# Shaping an antibody against a DUF3224 domain-containing protein

Our target is a DUF3224 domain-containing protein: MAAHRPAPAVRETERTTMPAQTTGRISYANWTEQPIGSDATSPRLARACVTNNFSGGIEADRTACEYTIVYTSDKTGTFTGLELLTGRLDGREGSFVLEERGAFDADGTVRCTFEVVPGSATGDLVGLSGSGSFRCEAGSPSFPYTFDYRMD

We begin with this antibody Fv: VH: QVHLVQSGAEVKKPGASVKVSCKASGYIGFLDAIHWVRQAPGQRLEWMGWIVLFRDHERYSQKFQDRVTITRDTSASTAYMELSSLRSEDTAVYYCALFFFEDVNNLQAIWGQGTMVTVSS VL: DIVMTQSPDSLAVSLGERATINCKSSQNLIDEYDGLNELAWYQQKPGQPPKLLFYWADTRVSGVPDRFSGSGSGTDFTLTISSLQAEDVAVYYCHQHLTYPLTFGGGTKVEIK

This is the structural model for those sequences.
């Protein structure tokens, strides 16, 4: 088989200023959850800590992630959170912080959107901005994400 | 480490109900579900449904949904499977199972020891 | 329902020889969202619960010996034991987790010849 010749790359400046999209999967571990205030029935608040692993375009192991959760019923709620990622984004090394917000509905689906916190990126990721989402069905040990970003 | 411990063997008559418990010790995540799977003697594994321990979200196999109720007690870290209107073909070992990532890029499956349910007259 | 069909039903293999187990699904198991095959392999010994060997068709669970390998995509999958050991005597099941209800293959019993 003939060796694959790489396609001509977009110039570094053009690639840096153009939107890029990457995808991958998230898995999580070490979930802990504690009530904030009353632990009675809904509505109630909780604080959760979790570590995540990103694979694919984002490569970040054992992230530091916290959520504040509002349970609006036994099955539904909303959350906000912050997540520190250290690793790579499409081969560029560094760290950055995501601000996350989402909800879970009665069928167990979790939907989350997230944005890069301005000024949080380090290393080869300085100048990173972007947003993304993930959707997770209950009972799934890992779930896909999408991330739209650019480098200034 | 996560462990699943199930309630003991049961002998039931046709038409009765059985409720099997599955107690989890150790880590349980927000999205983690306790699955119920049965295996009749010499037969393949058969998925019955699952429930998320942190939230009251469940799913049933259509085959069983008229007879199975899966519930949880979050404070006791325990899931329950109740099968009603028992028939002789419900004689099986009933398992609970949990799937989670251990740290990084390593999916683990933890199974309970199984609960033999015998339905005979 | 996705039907999972395994072959052979039983397999006798001499110690140190290759064992090959096939699994076919009635539908494509590739998740459209990420391109991963939603296929797992389990090992079950008598009187024990199943033990997960592979997920996503070819991803080895930590602690599973290198002599085991998973391969295939779409509807056709293979579990291979390159050099059968005495402790590998078991029934092996494939399992799909793409579509509810989750379903298992009929199993392949592996014995020492």
């Amino acid at each position: 088989m003939a060796a694959h010749r790489p396609a001509p790359a977009v110039r570094e400046t053009e690639r840096t200023t153009m939107p890029a999209q990457t995808t991958g999967r998230i898995s999580y571990a070490n979930w802990t959850e504690q009530p904030i205030g009353s632990d009675a029935t809904s509505p109630r608040l909780a604080r959760a800590c979790v570590t995540n692993n990103f694979s694919g375009g984002i490569e970040a192991d054992r992230t530091a992630c916290e959520y504040t959760i509002v349970y609006t019923s036994d099955k539904t709620g909303t959350f906000t959170g912050l997540e520190l990622l250290t690793g790579r984004l499409d081969g560029r090394e560094g760290s950055f912080v995501l601000e996350e917000r989402g909800a879970f509905d009665a069928d167990g689906t979790v939907r989350c959107t997230f944005e890069v916190v301005p000024g949080s990126a380090t290393g080869d990721l300085v100048g990173l901005s972007g947003s993304g989402s993930f959707r997770c069905e209950a009972g799934s040990p890992s779930f896909p994400y999408t991330f739209d970003y650019r480098m200034d | 480490q996560v462990h699943l411990v199930q309630s003991g063997a049961e002998v039931k008559k046709p038409g009765a109900s059985v409720k099997v418990s599955c107690k989890a010790s150790g880590y349980i995540g927000f999205l983690d579900a306790i699955h119920w799977v049965r295996q009749a003697p010499g037969q393949r594994l058969e998925w019955m449904g699952w429930i998320v321990l942190f939230r009251d979200h469940e799913r049933y196999s259509q085959k069983f949904q008229d007879r199975v109720t899966i519930t949880r007690d979050t404070s006791a870290s325990t899931a329950y499977m109740e099968l009603s209107s028992l028939r002789s073909e419900d004689t099986a070992v009933y398992y609970c199972a949990l799937f989670f990532f251990e740290d990084v890029n390593n999916l683990q499956a933890i199974w309970g020891q199984g609960t033999m349910v015998t339905v005979s007259s | 329902d996705i039907v999972m069909t395994q072959s052979p039903d039983s397999l006798a293999v001499s110690l140190g020889e290759r064992a090959t187990i096939n699994c076919k699904s009635s539908q494509n198991l590739i998740d459209e969202y990420d391109g991963l095959n939603e296929l797992a392999w389990y090992q079950q010994k008598p009187g024990q619960p199943p033990k997960l060997l592979f997920y996503w068709a070819d991803t080895r669970v930590s602690g599973v010996p290198d002599r085991f390998s998973g391969s295939g995509s779409g509807t056709d999958f293979t579990l291979t034991i390159s050099s059968l050991q005495a402790e590998d005597v078991a029934v092996y099941y494939c399992h799909q987790h793409l579509t509810y209800p989750l379903t298992f293959g009929g199993g392949t019993k592996v014995e020492i010849k």

The site is mostly strands, with aromatic residues such as Tyr28, Trp31 and Phe104 and charged ones such as Arg25 and Glu33. Loops add Lys75, Ala106 and Pro141. Target residues carry no prefix, antibody residues take H: or L: for heavy or light, and numbering is sequential along each chain. Every structure and outcome here is computed, and none has been tested experimentally.

Each step modifies the best design so far, which we call the parent sequence.

## H:F30Q/H:H57S/L:Y100V

We start with H:F30Q/H:H57S/L:Y100V, which ranks lower than the starting antibody. In the parent, H:Phe30 rests against Trp31, Tyr71 and Phe104, H:His57 hydrogen-bonds to the backbone of Lys75, Asp105 and Ala106, and L:Tyr100 grazes Ala138. The variant cannot be placed reliably. Lost aromatic packing or serine's short reach could be responsible, but we cannot separate the substitutions.

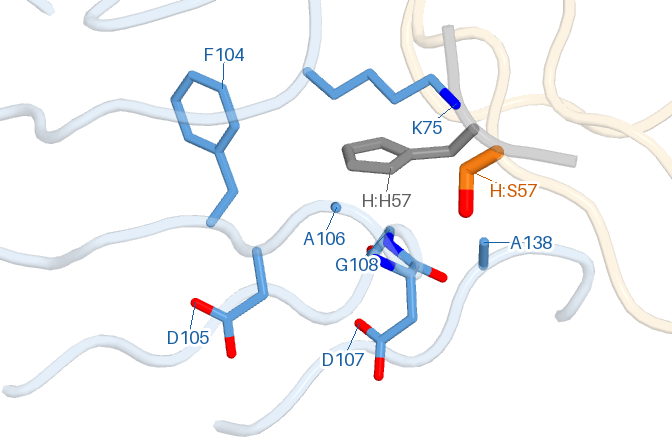
H:H57S near Lys75, Asp105 and Ala106, with the old side chain gray, the new one orange and target residues blue. Only one of the repeated predictions is pictured each time, with dashes for its possible hydrogen bonds; the text follows the consensus of the predictions, so the two can differ.

## H:F101W

H:F101W is predicted to be harmless, with no real gain. Tryptophan keeps phenylalanine's packing against Ser27 and Pro141, trading the Ser142 contact for a hydrogen bond to Pro141's backbone. Elsewhere, salt bridges to Lys75 and Glu137 appear while H:Leu31 loses its backbone bond to Gly139. These changes may cancel, and phenylalanine stays.

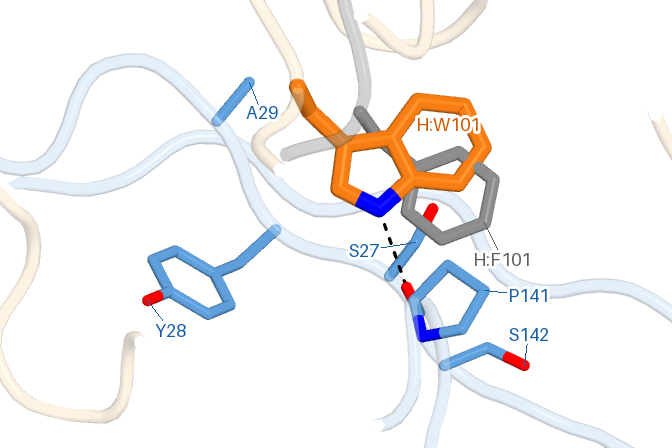
H:F101W beside Ser27, Pro141 and Ser142.

## H:Y27W/H:D32E/H:V104I

H:Y27W/H:D32E/H:V104I is expected to reduce affinity sharply. In the parent, H:Tyr27 lies along Ala29, Asn30 and Trp31, H:Asp32 hydrogen-bonds to Tyr28, and H:Val104 meets Asn53, Asp61 and Arg62. Each replacement is chemically similar but larger, so crowding is plausible, although we have no dependable structure to show it.

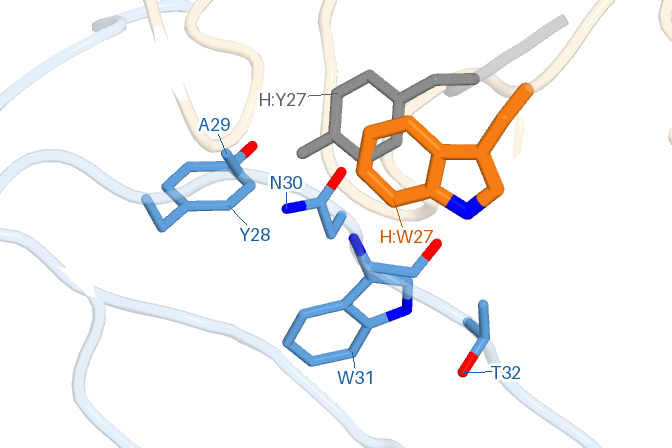
H:Y27W overlaid on the parent's pose, near Ala29, Asn30 and Trp31.

## L:D34L

On the light chain, L:D34L is a predicted loss. The aspartate sits against Arg25 and forms a salt bridge with it. The variant's position is uncertain, but leucine cannot pair with a positive charge, which suggests that the acid matters here.

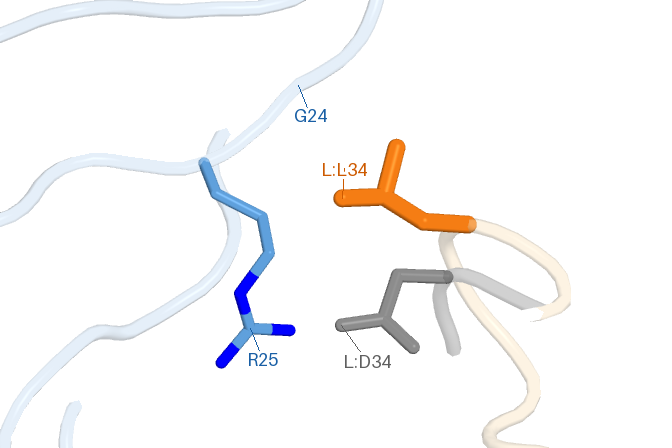
L:D34L overlaid on the parent's pose, beside Gly24 and Arg25.

## H:G29Y/H:F30Y/L:Y100W

H:G29Y/H:F30Y/L:Y100W is predicted to be harmful, so the starting antibody remains our parent. There, H:Gly29 only brushes Tyr28 and Trp31, H:Phe30 sits among the target's aromatic rings, and L:Tyr100 just reaches Ala138. The added bulk may not fit, but no trustworthy arrangement emerges to tell us where.

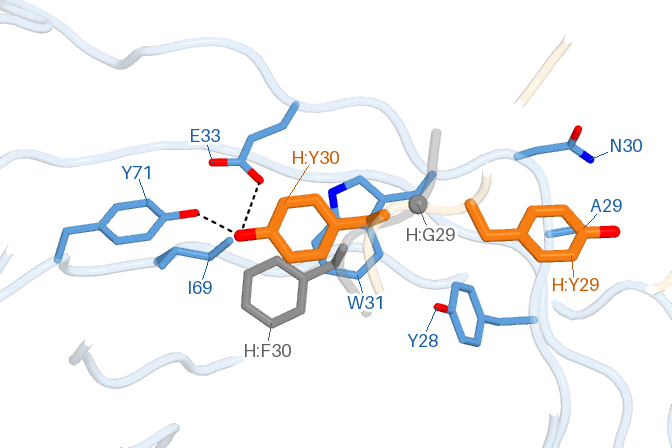
H:G29Y and H:F30Y near Tyr28, Trp31 and Tyr71.

## H:F30I/H:D56G/H:H57N

H:F30I/H:D56G/H:H57N is expected to enhance affinity and becomes the parent sequence. H:Ile30 keeps Trp31 but leaves Tyr71 and Phe104 for Tyr28, which its backbone also hydrogen-bonds. H:Gly56 gives up packing against Lys75 while retaining its backbone bond there. H:Asn57 preserves histidine's bonds to the Asp105 and Ala106 backbone, loses the one to Lys75, and settles against Asp107 and Gly108.

Nearby, H:Arg55 gains a hydrogen bond to Tyr71, and H:Tyr27 one to Asn30's backbone. Smaller side chains may let these loops seat better, though the credit belongs to the set.

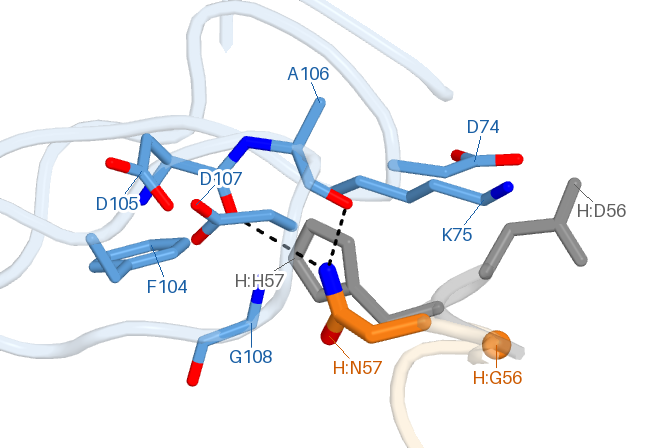
H:D56G and H:H57N beside Lys75, Asp105, Ala106 and Asp107.

## H:R55D

The charge reversal H:R55D is predicted to be severely damaging. Arginine hydrogen-bonds to Tyr71 and lies against Phe104. Aspartate is probably too short for either role, and it would bring negative charge toward Glu33 and Asp74. That is an inference, since the variant finds no well-defined placement.

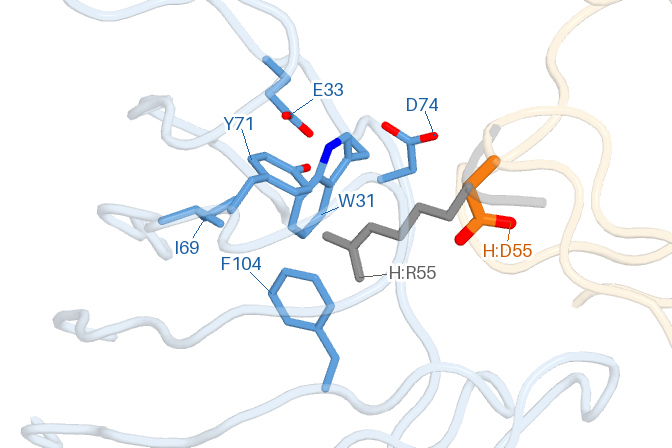
H:R55D among Glu33, Tyr71, Asp74 and Phe104.

## L:Y33I

L:Y33I ranks about level with the parent, which stays unchanged. Isoleucine keeps tyrosine's contact with Pro144 but loses Thr146 and the bond from its own backbone to Thr23. H:Gly56 also lets go of Lys75. The aromatic ring therefore looks dispensable.

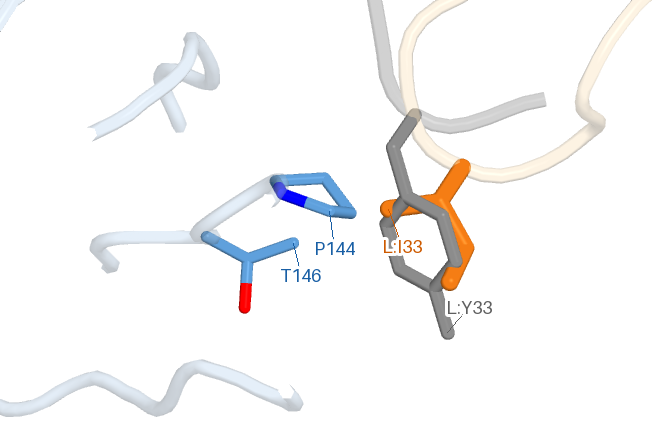
L:Y33I next to Pro144 and Thr146.

## H:E102D

H:E102D is a predicted gain, and we carry it forward. Glutamate has no lasting contact with the target, and aspartate only skims Ala29 and Asn53, so direct contacts explain little. However, H:Asn105 gains a hydrogen bond to Ser27. Perhaps the shorter acid helps by adjusting the shape of its loop.

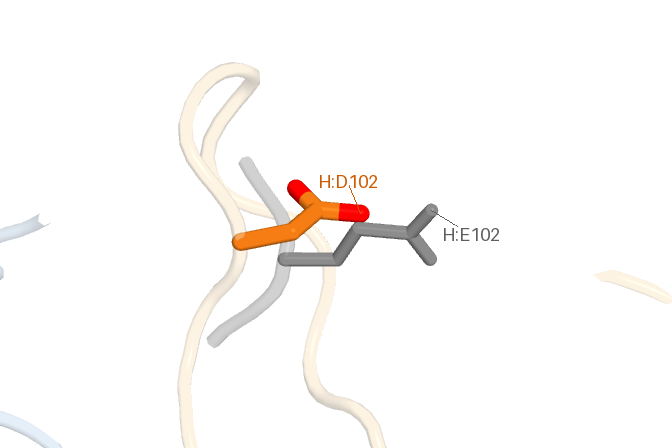
H:E102D, with no target residue near enough to draw.

## H:G29Q/L:D31N/L:Y33I

H:G29Q/L:D31N/L:Y33I ranks higher and gives us a new parent. Where glycine hardly reaches Tyr28, H:Gln29 packs against Tyr28 and Ala29 and hydrogen-bonds to the backbone of Asn30 and Trp31. An amide suits exposed backbone because it can both donate and accept hydrogen bonds. L:Asn31 comes lightly against Arg25 and Pro144, where aspartate has no stable contact, and L:Ile33 again keeps Pro144 without Thr146.

Meanwhile, H:His35 and H:Trp50 engage Gly139, H:Leu31 releases Gly139 and Cys136, and H:Ile30 loses its bond to Tyr28. The glutamine is a tempting explanation, but no variant isolates it.

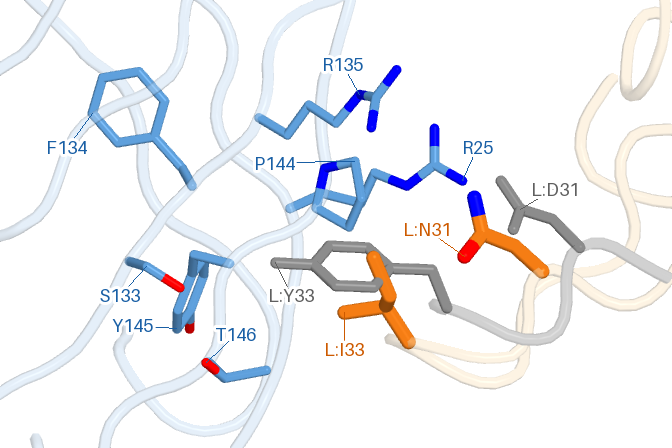
L:D31N and L:Y33I near Arg25, Pro144 and Thr146.

## H:V104D

H:V104D is predicted to be tolerated, without an advantage. Valine now only grazes Arg62, whereas aspartate forms a salt bridge with it, and H:Asp103 gains a hydrogen bond to Asn30. The cost of drawing charges away from water may offset the pairing. We keep valine.

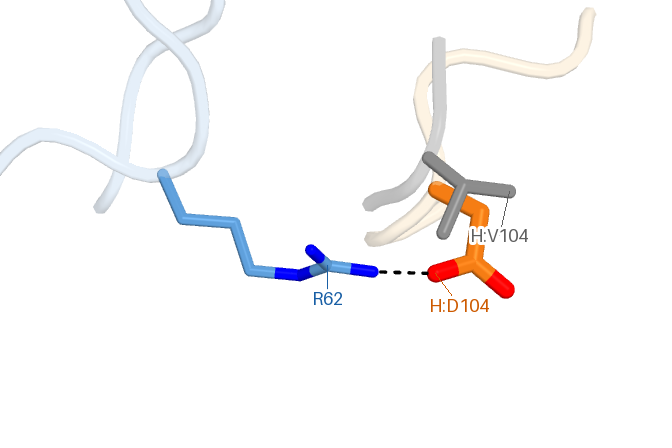
H:V104D beside Arg62.

## L:E32K

L:E32K leaves the ranking essentially unchanged and is not retained. Neither glutamate nor lysine holds a contact with the target, which probably explains the indifference to charge. H:Gly56 regains its backbone bond to Lys75, with no evident benefit.

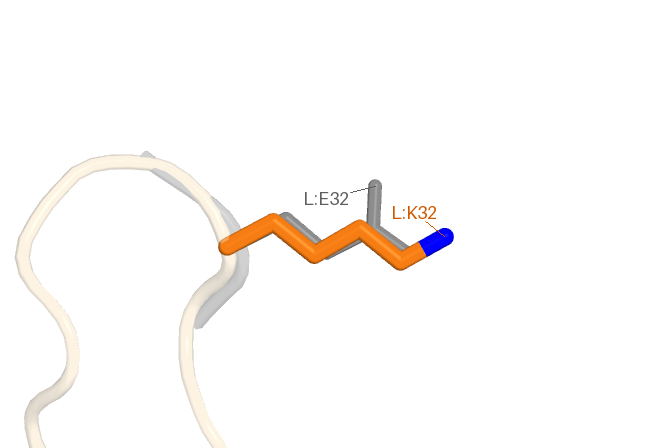
L:E32K, with no target residue within drawing distance.

## H:L31P

H:L31P is predicted to be advantageous and joins the parent sequence. Leucine packs against Tyr28 and Val110 and bonds to Tyr28 through its backbone. Proline gives up that bond and Val110, nestling against Tyr28 and Trp31.

Around it, H:Gln29 adds packing against Trp31, H:Ile30 shifts from Tyr28 to Glu33, and H:Arg55 gains a salt bridge with Glu33, while H:Asn57 leaves Asp107 and H:Leu107 leaves Pro141. Proline sits well on aromatic rings and restricts the backbone, so it may hold this loop in a favorable shape.

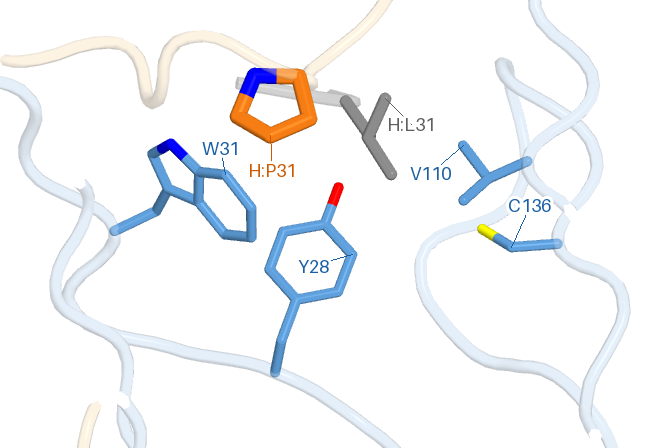
H:L31P among Tyr28, Trp31, Val110 and Cys136.

## L:W56Q

L:W56Q is expected to leave affinity about the same. Tryptophan leans on Arg25, while glutamine makes only glancing contact with Arg25 and Ser142, and L:Ile33 loses its packing against Thr23. The large ring seems to contribute little, though it stays in the parent.

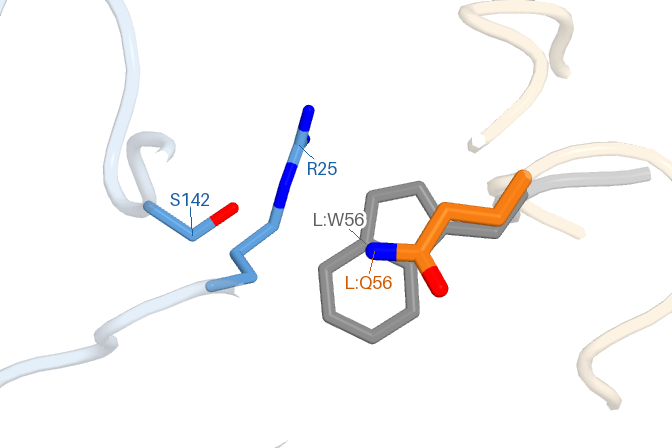
L:W56Q near Arg25 and Ser142.

## H:F100L

H:F100L is predicted to be harmless but no better, so phenylalanine remains. Either side chain merely brushes Pro141, consistent with a minor role at the interface. A salt bridge from framework residue H:Arg72 to Asp74 disappears without an apparent penalty.

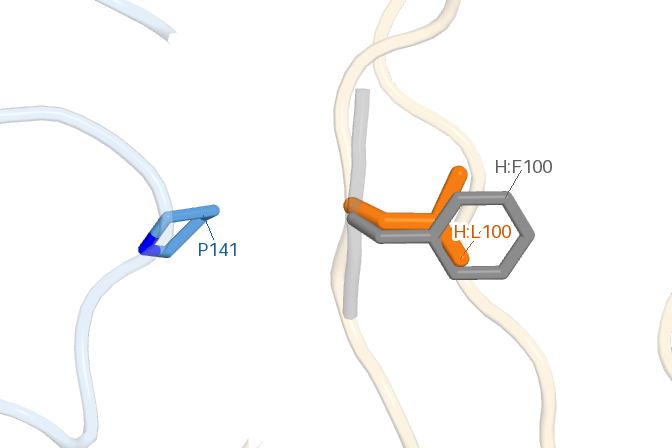
H:F100L beside Pro141.

## L:L36R

L:L36R ranks alongside the parent and is not carried forward. Like leucine, arginine packs against Arg25. It adds a hydrogen bond to Ser55 but puts its positive charge close to that of Arg25, and these effects may balance.

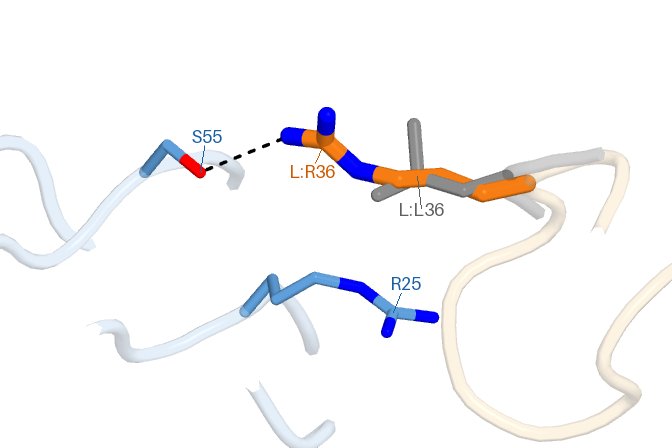
L:L36R near Arg25 and Ser55.

## The resulting antibody

The best design ranks far above the start, and its interface is predicted with confidence. It carries H:G29Q/H:F30I/H:L31P/H:D56G/H:H57N/H:E102D and L:D31N/L:Y33I.

Here is its sequence: VH: QVHLVQSGAEVKKPGASVKVSCKASGYIQIPDAIHWVRQAPGQRLEWMGWIVLFRGNERYSQKFQDRVTITRDTSASTAYMELSSLRSEDTAVYYCALFFFDDVNNLQAIWGQGTMVTVSS VL: DIVMTQSPDSLAVSLGERATINCKSSQNLINEIDGLNELAWYQQKPGQPPKLLFYWADTRVSGVPDRFSGSGSGTDFTLTISSLQAEDVAVYYCHQHLTYPLTFGGGTKVEIK

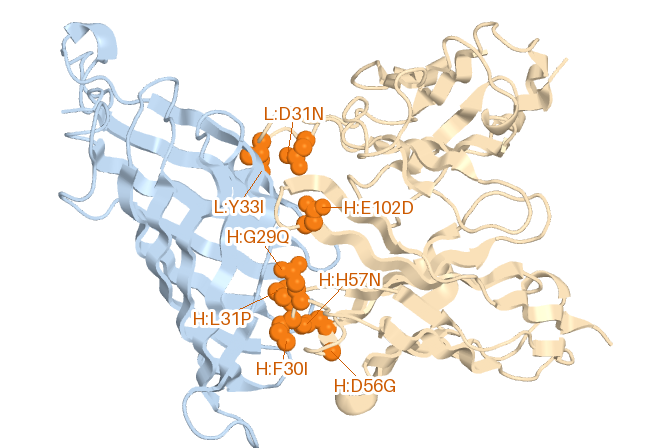
The whole complex, with the target pale blue, the antibody pale orange and side chains that differ from the start as orange spheres.

## What this target wants

Around Tyr28 and Trp31, the predictions favor a heavy-chain loop combining compact packing with hydrogen bonds: an amide at H:29, isoleucine at H:30, proline at H:31 and aspartate at H:32. They favor a long, positive side chain at H:55, reaching Glu33, Tyr71 and Phe104. Next to it, glycine at H:56 accompanies an asparagine at H:57 that bonds to the target's backbone. Either phenylalanine or tryptophan at H:101 covers Pro141, the shorter acid is preferred at H:102, and an acid at L:34 pairs with Arg25.

The predictions argue most clearly against aspartate at H:55 and leucine at L:34. They also caution against enlarging several aromatic or closely fitted residues at once around H:27 to H:32, although that evidence comes from combined substitutions. There appears to be more freedom at H:100, H:104, L:32, L:33, L:36 and L:56, where even a new salt bridge or hydrogen bond need not improve predicted affinity.